# Reading a nanobody's contacts with a melon retrotransposon protein

The target is a retrotransposon protein from *Cucumis melo* var. *makuwa*.

Target sequence: MKLKGKMDETEPMTETNGTVTDRSKYKKLEMPMFLGENPESWVYRAEHFFEINNLPESEKVKVAVVSFGQDEVDWYRWSHNRKKVESWEDLKSRMFEFFQTRDKRV

Starting nanobody, numbered straight along the chain: QVQLQESGGGLVQAGGSLRLSCAASGYSLSRLFMGWYRQAPGKEREFVAAITRRGRPGYADSVKGRFTISRDNAKNTVYLQMNSLKPEDTAVYYCAADPGTDDGTLYWGQGTQVTVSS

The predicted pose of the binder on its target:
């Protein structure tokens, strides 16, 4: 699995001119973009991201949707407006239903 | 406001086909997220199929491989081709569109009846 969370640079903690440069804020992993392809693979990576960041259940849907591409956000709005997405499991189920059929051929 | 009109419903024998149409006046459908829901008596409306603004289709598991959603920009119309129809597909079919407003309101047509006899 390749995580898109690499920092621009890896730097040691240094103190320059009486200031300490704290590079720990650059360790944050990036959530992979969901562009409608291979939803099972994307969900695997997203759940890994959630685990690494200790993301509480109440935040998983919000964080996932931030990482959706344009069509996928539009789909989320459409799906959510018809019936509120109540949980991460609910969101996953709807994603597999809508996007998984693309795997057979475009 | 988007006004949607469904057509193409009717009575058909199991195994048969129908093509539903959803046309709009006052708005171009080419840039709307659009879809179809259906509602059988005594049941909640359920998702059937949708097409994204960029033309990507998606389907409910119960209709995959049998139904095809498409868009014809020249006719400002979205279609649902329904093949291999089953009695359980009997429902009122509704077209819905997301105009992309901040409040997320969907616009619905009045529905067209599809009845599949055994």
């Amino acid at each position: 699995m390749k995580l898109k969370g690499k920092m621009d640079e890896t730097e040691p903690m240094t103190e320059t001119n009486g200031t300490v440069t704290d590079r720990s804020k650059y360790k944050k992993l990036e959530m992979p973009m969901f562009l409608g392809e291979n939803p099972e693979s994307w969900v695997y990576r997203a759940e890994h991201f959630f685990e690494i960041n200790n993301l509480p259940e109440s935040e998983k849907v919000k964080v996932a949707v931030v990482s959706f591409g344009q069509d996928e956000v539009d789909w989320y709005r459409w799906s959510h407006n018809r019936k509120k997405v109540e949980s991460w499991e609910d969101l996953k189920s709807r994603m597999f239903e809508f996007f998984q059929t693309r795997d057979k051929r475009v | 406001q988007v006004q949607l009109q469904e057509s193409g419903g009717g009575l058909v024998q199991a195994g048969g086909s129908l093509r539903l149409s959803c046309a709009a006046s006052g708005y171009s459908l080419s840039r709307l997220f659009m879809g179809w829901y259906r509602q059988a008596p005594g049941k909640e409306r359920e998702f059937v199929a949708a097409i994204t603004r960029r033309g990507r289709p998606g389907y409910a598991d119960s209709v995959k491989g049998r139904f095809t959603i498409s868009r014809d920009n020249a006719k400002n119309t979205v279609y649902l081709q329904m093949n291999s129809l089953k009695p359980e597909d009997t429902a009122v079919y509704y077209c819905a569109a997301d105009p992309g407003t901040d409040d997320g309101t969907l616009y619905w047509g009045q529905g067209t009846q599809v009845t599949v006899s055994s």

Everything below, structures and binding outcomes alike, is computed from modelled complexes of the two proteins, not measured.

## The CDR3 loop

If D103->L were made, would you call the result a stronger or weaker binder? In the starting nanobody, D103 sits in CDR3 without any steady contact with the target.

Stronger, by prediction, and plainly so. This mutant becomes the current lead, and L103 is carried forward. L103 has no steady contact with the target either. Nearby, the binder's D98 now packs on the target's W78 and its L106 on the target's R82, while R56 stops packing on G36. Losing a negative charge may let the loop settle differently, but the contacts don't directly explain the gain.

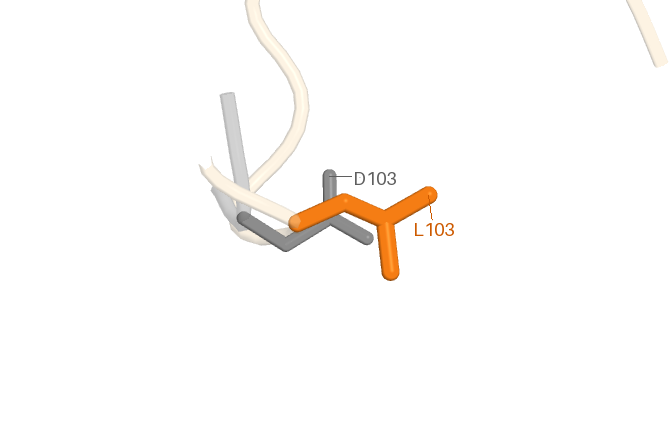
Close-up of D103->L, with the old side chain in gray and the new one in orange; target residues are blue in these views, but none is close enough to be drawn here. In every panel, a dashed line is a polar contact in that particular model; the description keeps to bonds found in a majority of the models.

## CDR2 and the end of CDR3

Is complex formation favoured or disfavoured by P57->I together with L106->K? The binder's P57, in CDR2, only grazes the target's F98. Its L106, in CDR3, packs on the target's W78, N81 and R82.

Disfavoured, by a large predicted margin, so the current lead stands. I57 still only grazes F98, and K106 keeps N81 alone. A backbone H-bond from the binder's R45 to R82 also goes, though R56 now packs on F99. Lysine probably suits this spot poorly because it puts a positive charge where leucine had packed against W78 and the positive R82. The two mutations came together, so neither can be blamed for certain.

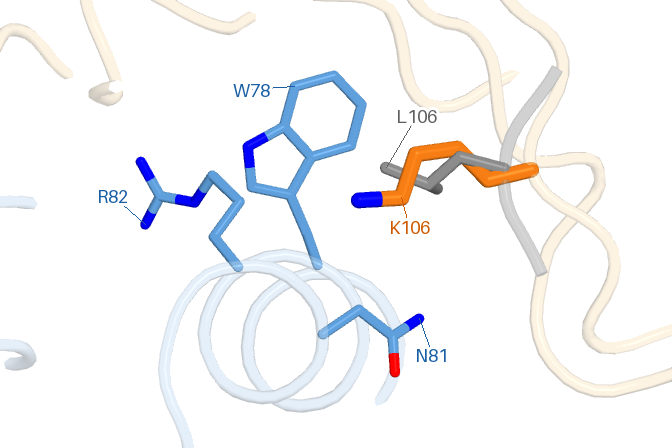
Close-up of L106->K, the old binder laid onto the new pose, with the target's W78, N81 and R82.

Is it correct to say that the A50->Y mutant outperforms the current lead? A50, in CDR2, packs on the target's W78 and F98.

Incorrect; it is predicted to fall far behind, and A50 stays. The model can't place Y50 reliably, so no contacts can be read from it. Tyrosine is much bulkier than alanine, and crowding is a plausible cause.

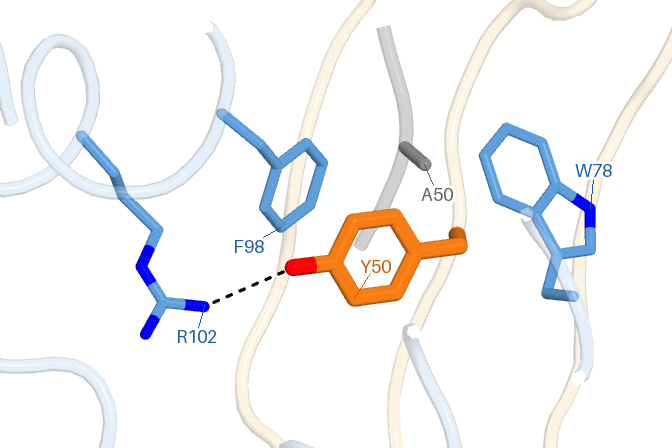
Close-up of A50->Y, with the target's W78, F98 and R102.

Does pairing T101->Y with L106->T damage binding? Both residues are in CDR3. T101 makes a backbone H-bond to the target's R77, and L106 packs on W78, N81 and R82.

It does; predicted binding suffers badly, and the current lead is unchanged. Y101 merely brushes R77, T106 holds nothing steadily, and the salt bridge between the binder's D98 and R77 disappears. Threonine is smaller and more polar than leucine, so it likely covers W78 less well, but the pair doesn't show which mutation does the harm.

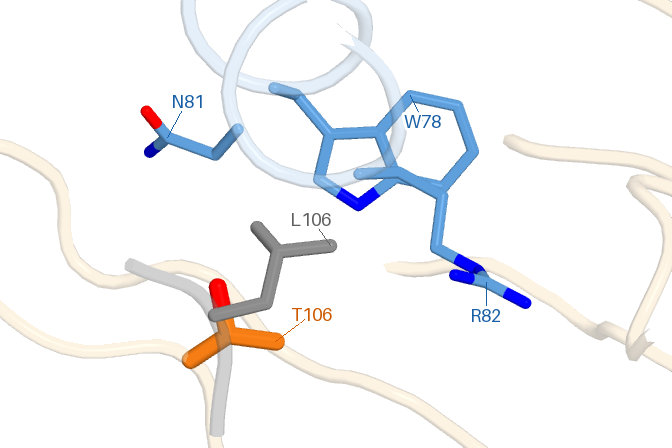
Close-up of L106->T, with the target's W78, N81 and R82.

If R54->Y were made, would the result be a stronger or weaker binder? R54, in CDR2, packs on the target's D71.

Neither; it is predicted to be comparable to the current lead, which keeps R54. Y54 packs on D71 too. Both side chains are large and carry a polar group, which may be why one can stand in for the other.

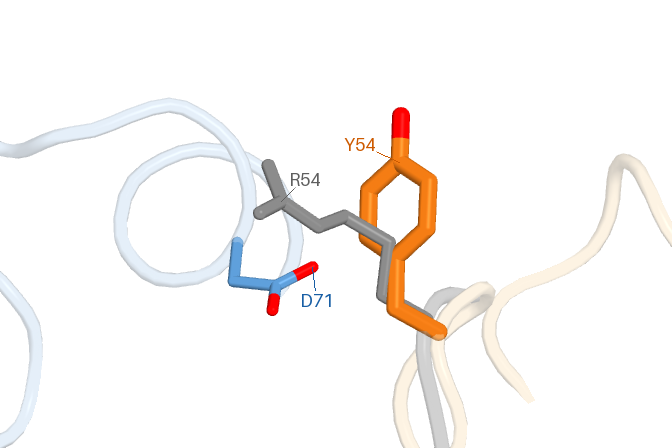
Close-up of R54->Y, with the target's D71.

## CDR1 and its CDR2 neighbours

Does G35->S favour or disfavour the complex? G35, in CDR1, lies at the margin of the interface, just touching the target's W78.

Strongly disfavoured, by prediction; G35 stays. S35 touches W78 just as lightly, but the surroundings shift. Backbone H-bonds from the binder's R45 to R82 and from D61 to E97 are lost, as is the one from R56's side chain to the backbone of F99. In exchange, Y37 H-bonds to R82, and R56 packs on G36 and F99. Glycine has no side chain, so even small serine may disturb the packing here.

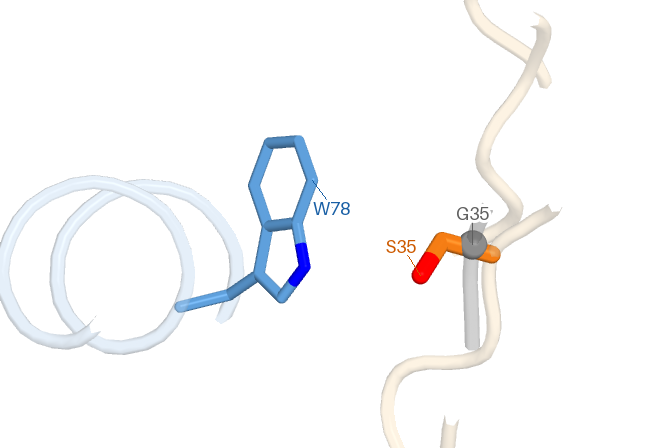
Close-up of G35->S, with the target's W78.

Would it be right to say that a mutant with G58->A and Y59->S outperforms the current lead? Both CDR2 residues have only slight contacts: G58 with the target's F98, Y59 with E97 and F98.

No; it is predicted to do far worse and is set aside. Neither A58 nor S59 can be positioned with confidence. Serine lacks tyrosine's aromatic ring, which may matter, but the original contacts are too slight to explain so large a drop.

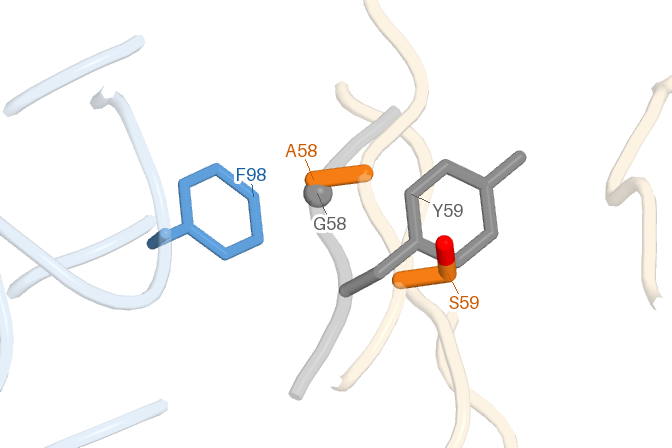
Close-up of G58->A and Y59->S, with the target's F98.

Assess whether F33->H plus T52->Q damages binding. F33, in CDR1, packs on the target's D74, W75, W78 and F98. T52, in CDR2, packs on D71 and F98.

It does, and the predicted loss is large; the current lead keeps both residues. The model is unsure where H33 and Q52 go. Histidine is smaller and more polar than phenylalanine, so it is probably a poorer partner for the target's aromatic residues. The share due to Q52 remains unknown.

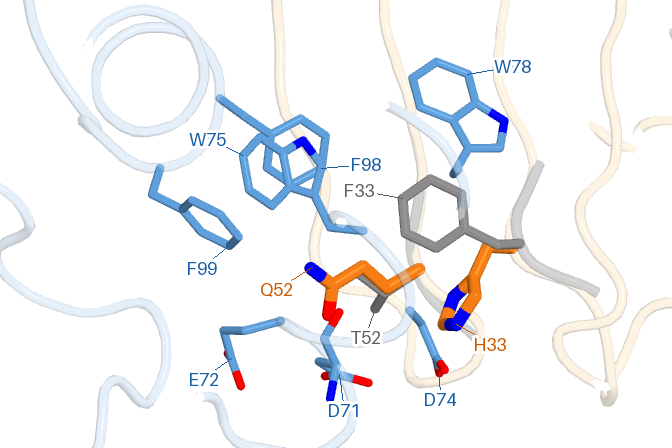
Close-up of F33->H and T52->Q, the mutant laid onto the earlier design's pose, with the target's D71, E72, D74, W75, W78, F98 and F99.

Would M34->Y give a stronger or a weaker binder? M34, in CDR1, has just a glancing contact with the target's W78.

Weaker, by a plain predicted margin, so M34 stays. Y34 has the same glancing contact, and the binder even gains packing of R56 on G36 and of K64 on R102. These contacts don't explain the loss.

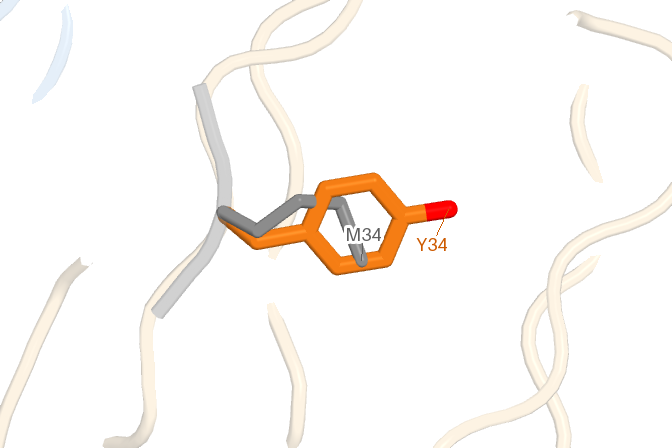
Close-up of M34->Y, where no target residue is close enough to be drawn.

## The middle of CDR3

Is the complex favoured or disfavoured by G100->L? G100, in CDR3, only skims the target's R77.

Favoured; the mutant is predicted to be plainly better and becomes the current lead, with L100 carried forward. L100 packs on the target's D74, R77 and W78, and its backbone H-bonds to R77. Some contacts are traded: the binder's Y37 gains an H-bond to W78, while D98 loses its salt bridge with R77. Glycine has no side chain to offer, so leucine's hydrophobic bulk is a likely source of the gain.

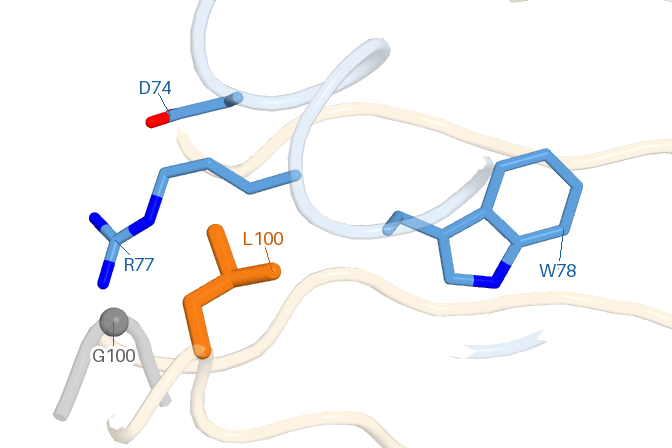
Close-up of G100->L, with the target's D74, R77 and W78.

## CDR2 facing the acidic helix

Is it correct that the R54->I mutant outperforms the current lead? In this lead, R54 H-bonds to the target's Q70 and packs on Q70 and D71.

Incorrect; it is predicted to underperform plainly, and R54 stays. I54 packs on D71 alone. Isoleucine can neither H-bond through its side chain nor offer a positive charge to acidic D71, a likely handicap. Tyrosine, which is polar, held level here in the earlier lead.

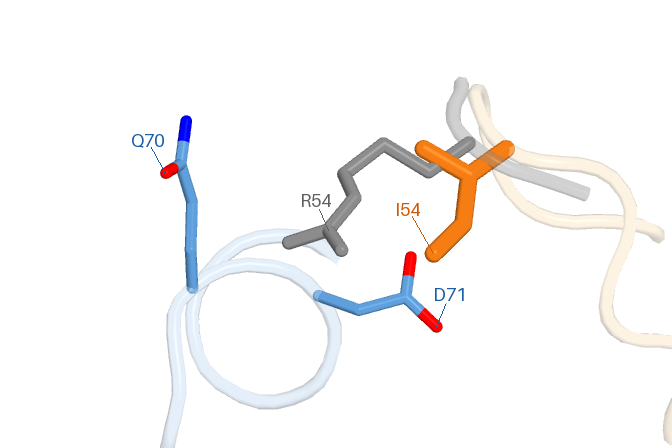
Close-up of R54->I, with the target's Q70 and D71.

Do A50->Y and T105->P, made together, damage binding? A50 packs on the target's W78 and F98. T105, in CDR3, has no steady target contact.

They don't; predicted binding plainly improves, and both mutations enter the new current lead. Y50 packs on W75, W78 and F98, while P105 just reaches R82. The binder's T52 now packs on D74 and the backbone of R53 H-bonds to it, though F33 no longer packs on F98. An aromatic ring among aromatic target residues is a likely advantage. Yet Y50 fared far worse before L100 and P105 were present, and nothing here shows which of them makes the difference.

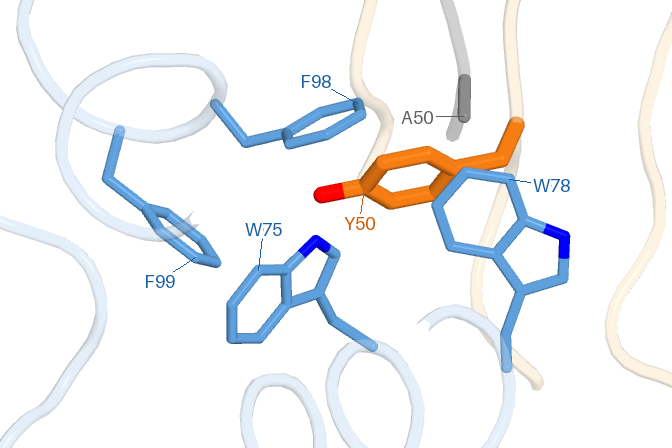
Close-up of A50->Y, with the target's W75, W78, F98 and F99.

If R56->A and P57->A were made, would the binder be stronger or weaker? R56's side chain H-bonds to the backbone of the target's L35 and G36, forms a salt bridge with E72 and packs on D71. P57 has no steady contact.

Neither; the prediction is about level, and the current lead stays. A56 still packs on D71, A57 touches nothing steadily, and the binder's D98 gains an H-bond to N81. Charged groups give up water to form such bonds, so R56's may add little overall.

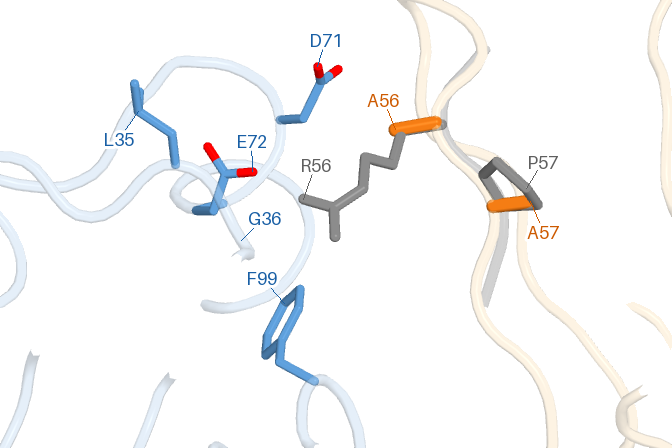
Close-up of R56->A and P57->A, with the target's L35, G36, D71, E72 and F99.

Do P57->A and P99->K favour or disfavour the complex? P57, in CDR2, and P99, in CDR3, both lack steady target contacts.

Neither; formation is predicted to be essentially unaffected, and both prolines stay. A57 and K99 have no steady contacts either, though D98 again gains an H-bond to N81. Residues that don't touch the target probably have little to lose.

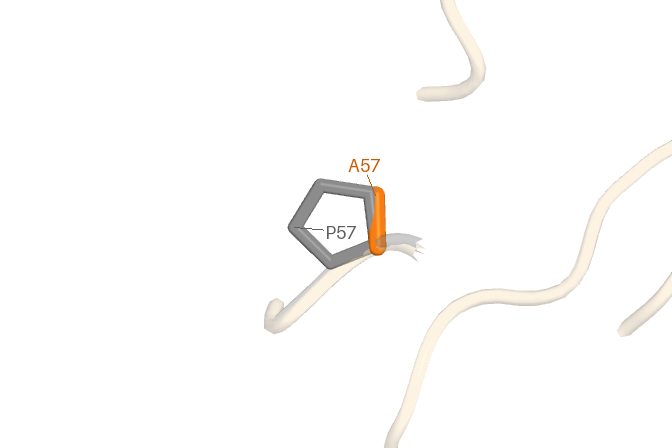
Close-up of P57->A, where no target residue is close enough to be drawn.

Does a mutant with T52->A and R53->T outperform the current lead? T52 H-bonds to the target's D71 and packs on D71 and D74. R53 has a salt bridge and a backbone H-bond to D74, but sits near the like-charged R77.

It doesn't; it is predicted to be far weaker, and the lead holds. Neither A52 nor T53 has a dependable position. The pair removes a polar group and a positive charge facing two acidic residues, which likely hurts, though the two effects can't be separated.

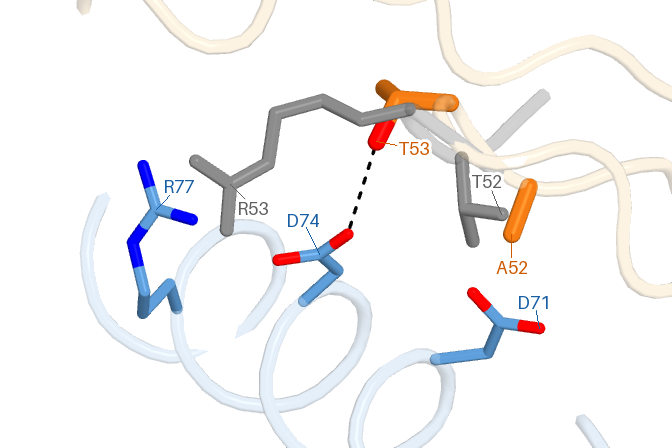
Close-up of R53->T and T52->A, with the target's D71, D74 and R77.

## Where CDR2 and CDR3 meet the tryptophans

Assess whether Y50->W with L100->Y damages binding. Y50 packs on the target's W75, W78 and F98. L100 packs on D74, R77 and W78, and its backbone H-bonds to R77.

It does, severely, by prediction; Y50 and L100 remain. The model finds no trustworthy placement for W50 or Y100. Both newcomers are larger, so crowding is possible, but the pair doesn't reveal which one matters.

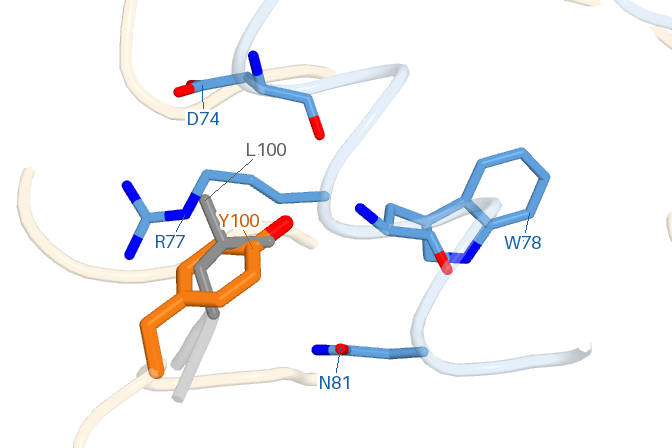
Close-up of L100->Y, the mutant laid onto the earlier design's pose, with the target's D74, R77, W78 and N81.

## The edge of CDR2

Would R56->A alone make a stronger or a weaker binder? R56 has the same contacts as before: the backbone of the target's L35 and G36, plus D71 and E72.

Neither; it is predicted to be comparable, and the current lead keeps R56. A56 retains packing on D71 only. This fits the paired mutant: the arginine's polar contacts seem to contribute little overall.

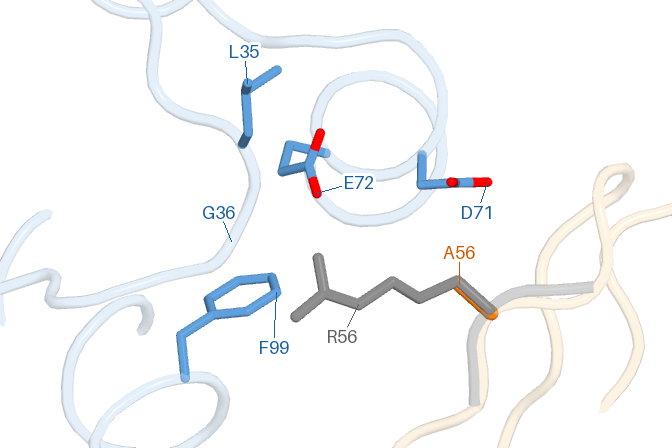
Close-up of R56->A, with the target's L35, G36, D71, E72 and F99.

The best design overall therefore carries D103->L, G100->L, A50->Y and T105->P, and is predicted to bind far better than the starting nanobody.

Final sequence: QVQLQESGGGLVQAGGSLRLSCAASGYSLSRLFMGWYRQAPGKEREFVAYITRRGRPGYADSVKGRFTISRDNAKNTVYLQMNSLKPEDTAVYYCAADPLTDLGPLYWGQGTQVTVSS

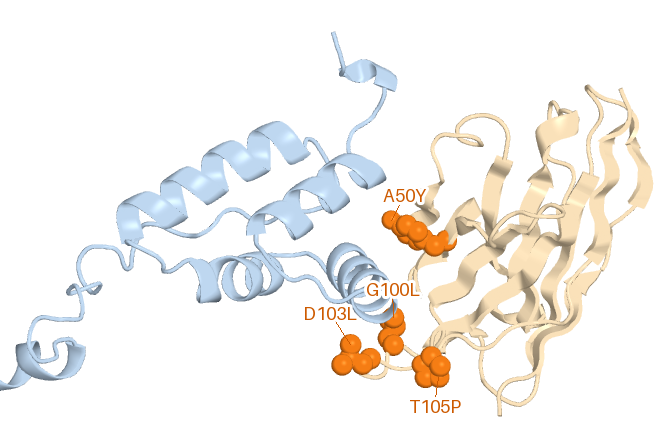
The whole final complex, with the target in pale blue, the binder in pale orange and the side chains that differ from the start as orange spheres.

## What this target wants from a binder

The predictions favor a hydrophobic, largely aromatic centre against the target's W75, W78 and F98. F33 and Y50 supply the rings, although Y50 is favored only alongside L100 and P105. In CDR3, L100 fills a place that glycine leaves empty. L106 is best left hydrophobic: lysine and threonine both did badly there, each with a partner mutation.

Beside that centre, the acidic D71 and D74 call for polar or positive side chains. T52 and R53 are best kept, though they were never tested singly, and position 54 suits arginine or tyrosine better than isoleucine.

Avoid changing G35 or M34, even though they hardly touch the target, and be wary of altering G58 and Y59 together. R56 has freedom to become alanine, and P57->A looks harmless in both pairs that include it. Contact counts alone are a poor guide: R56 has many and seems dispensable, while D103->L helps without touching the target.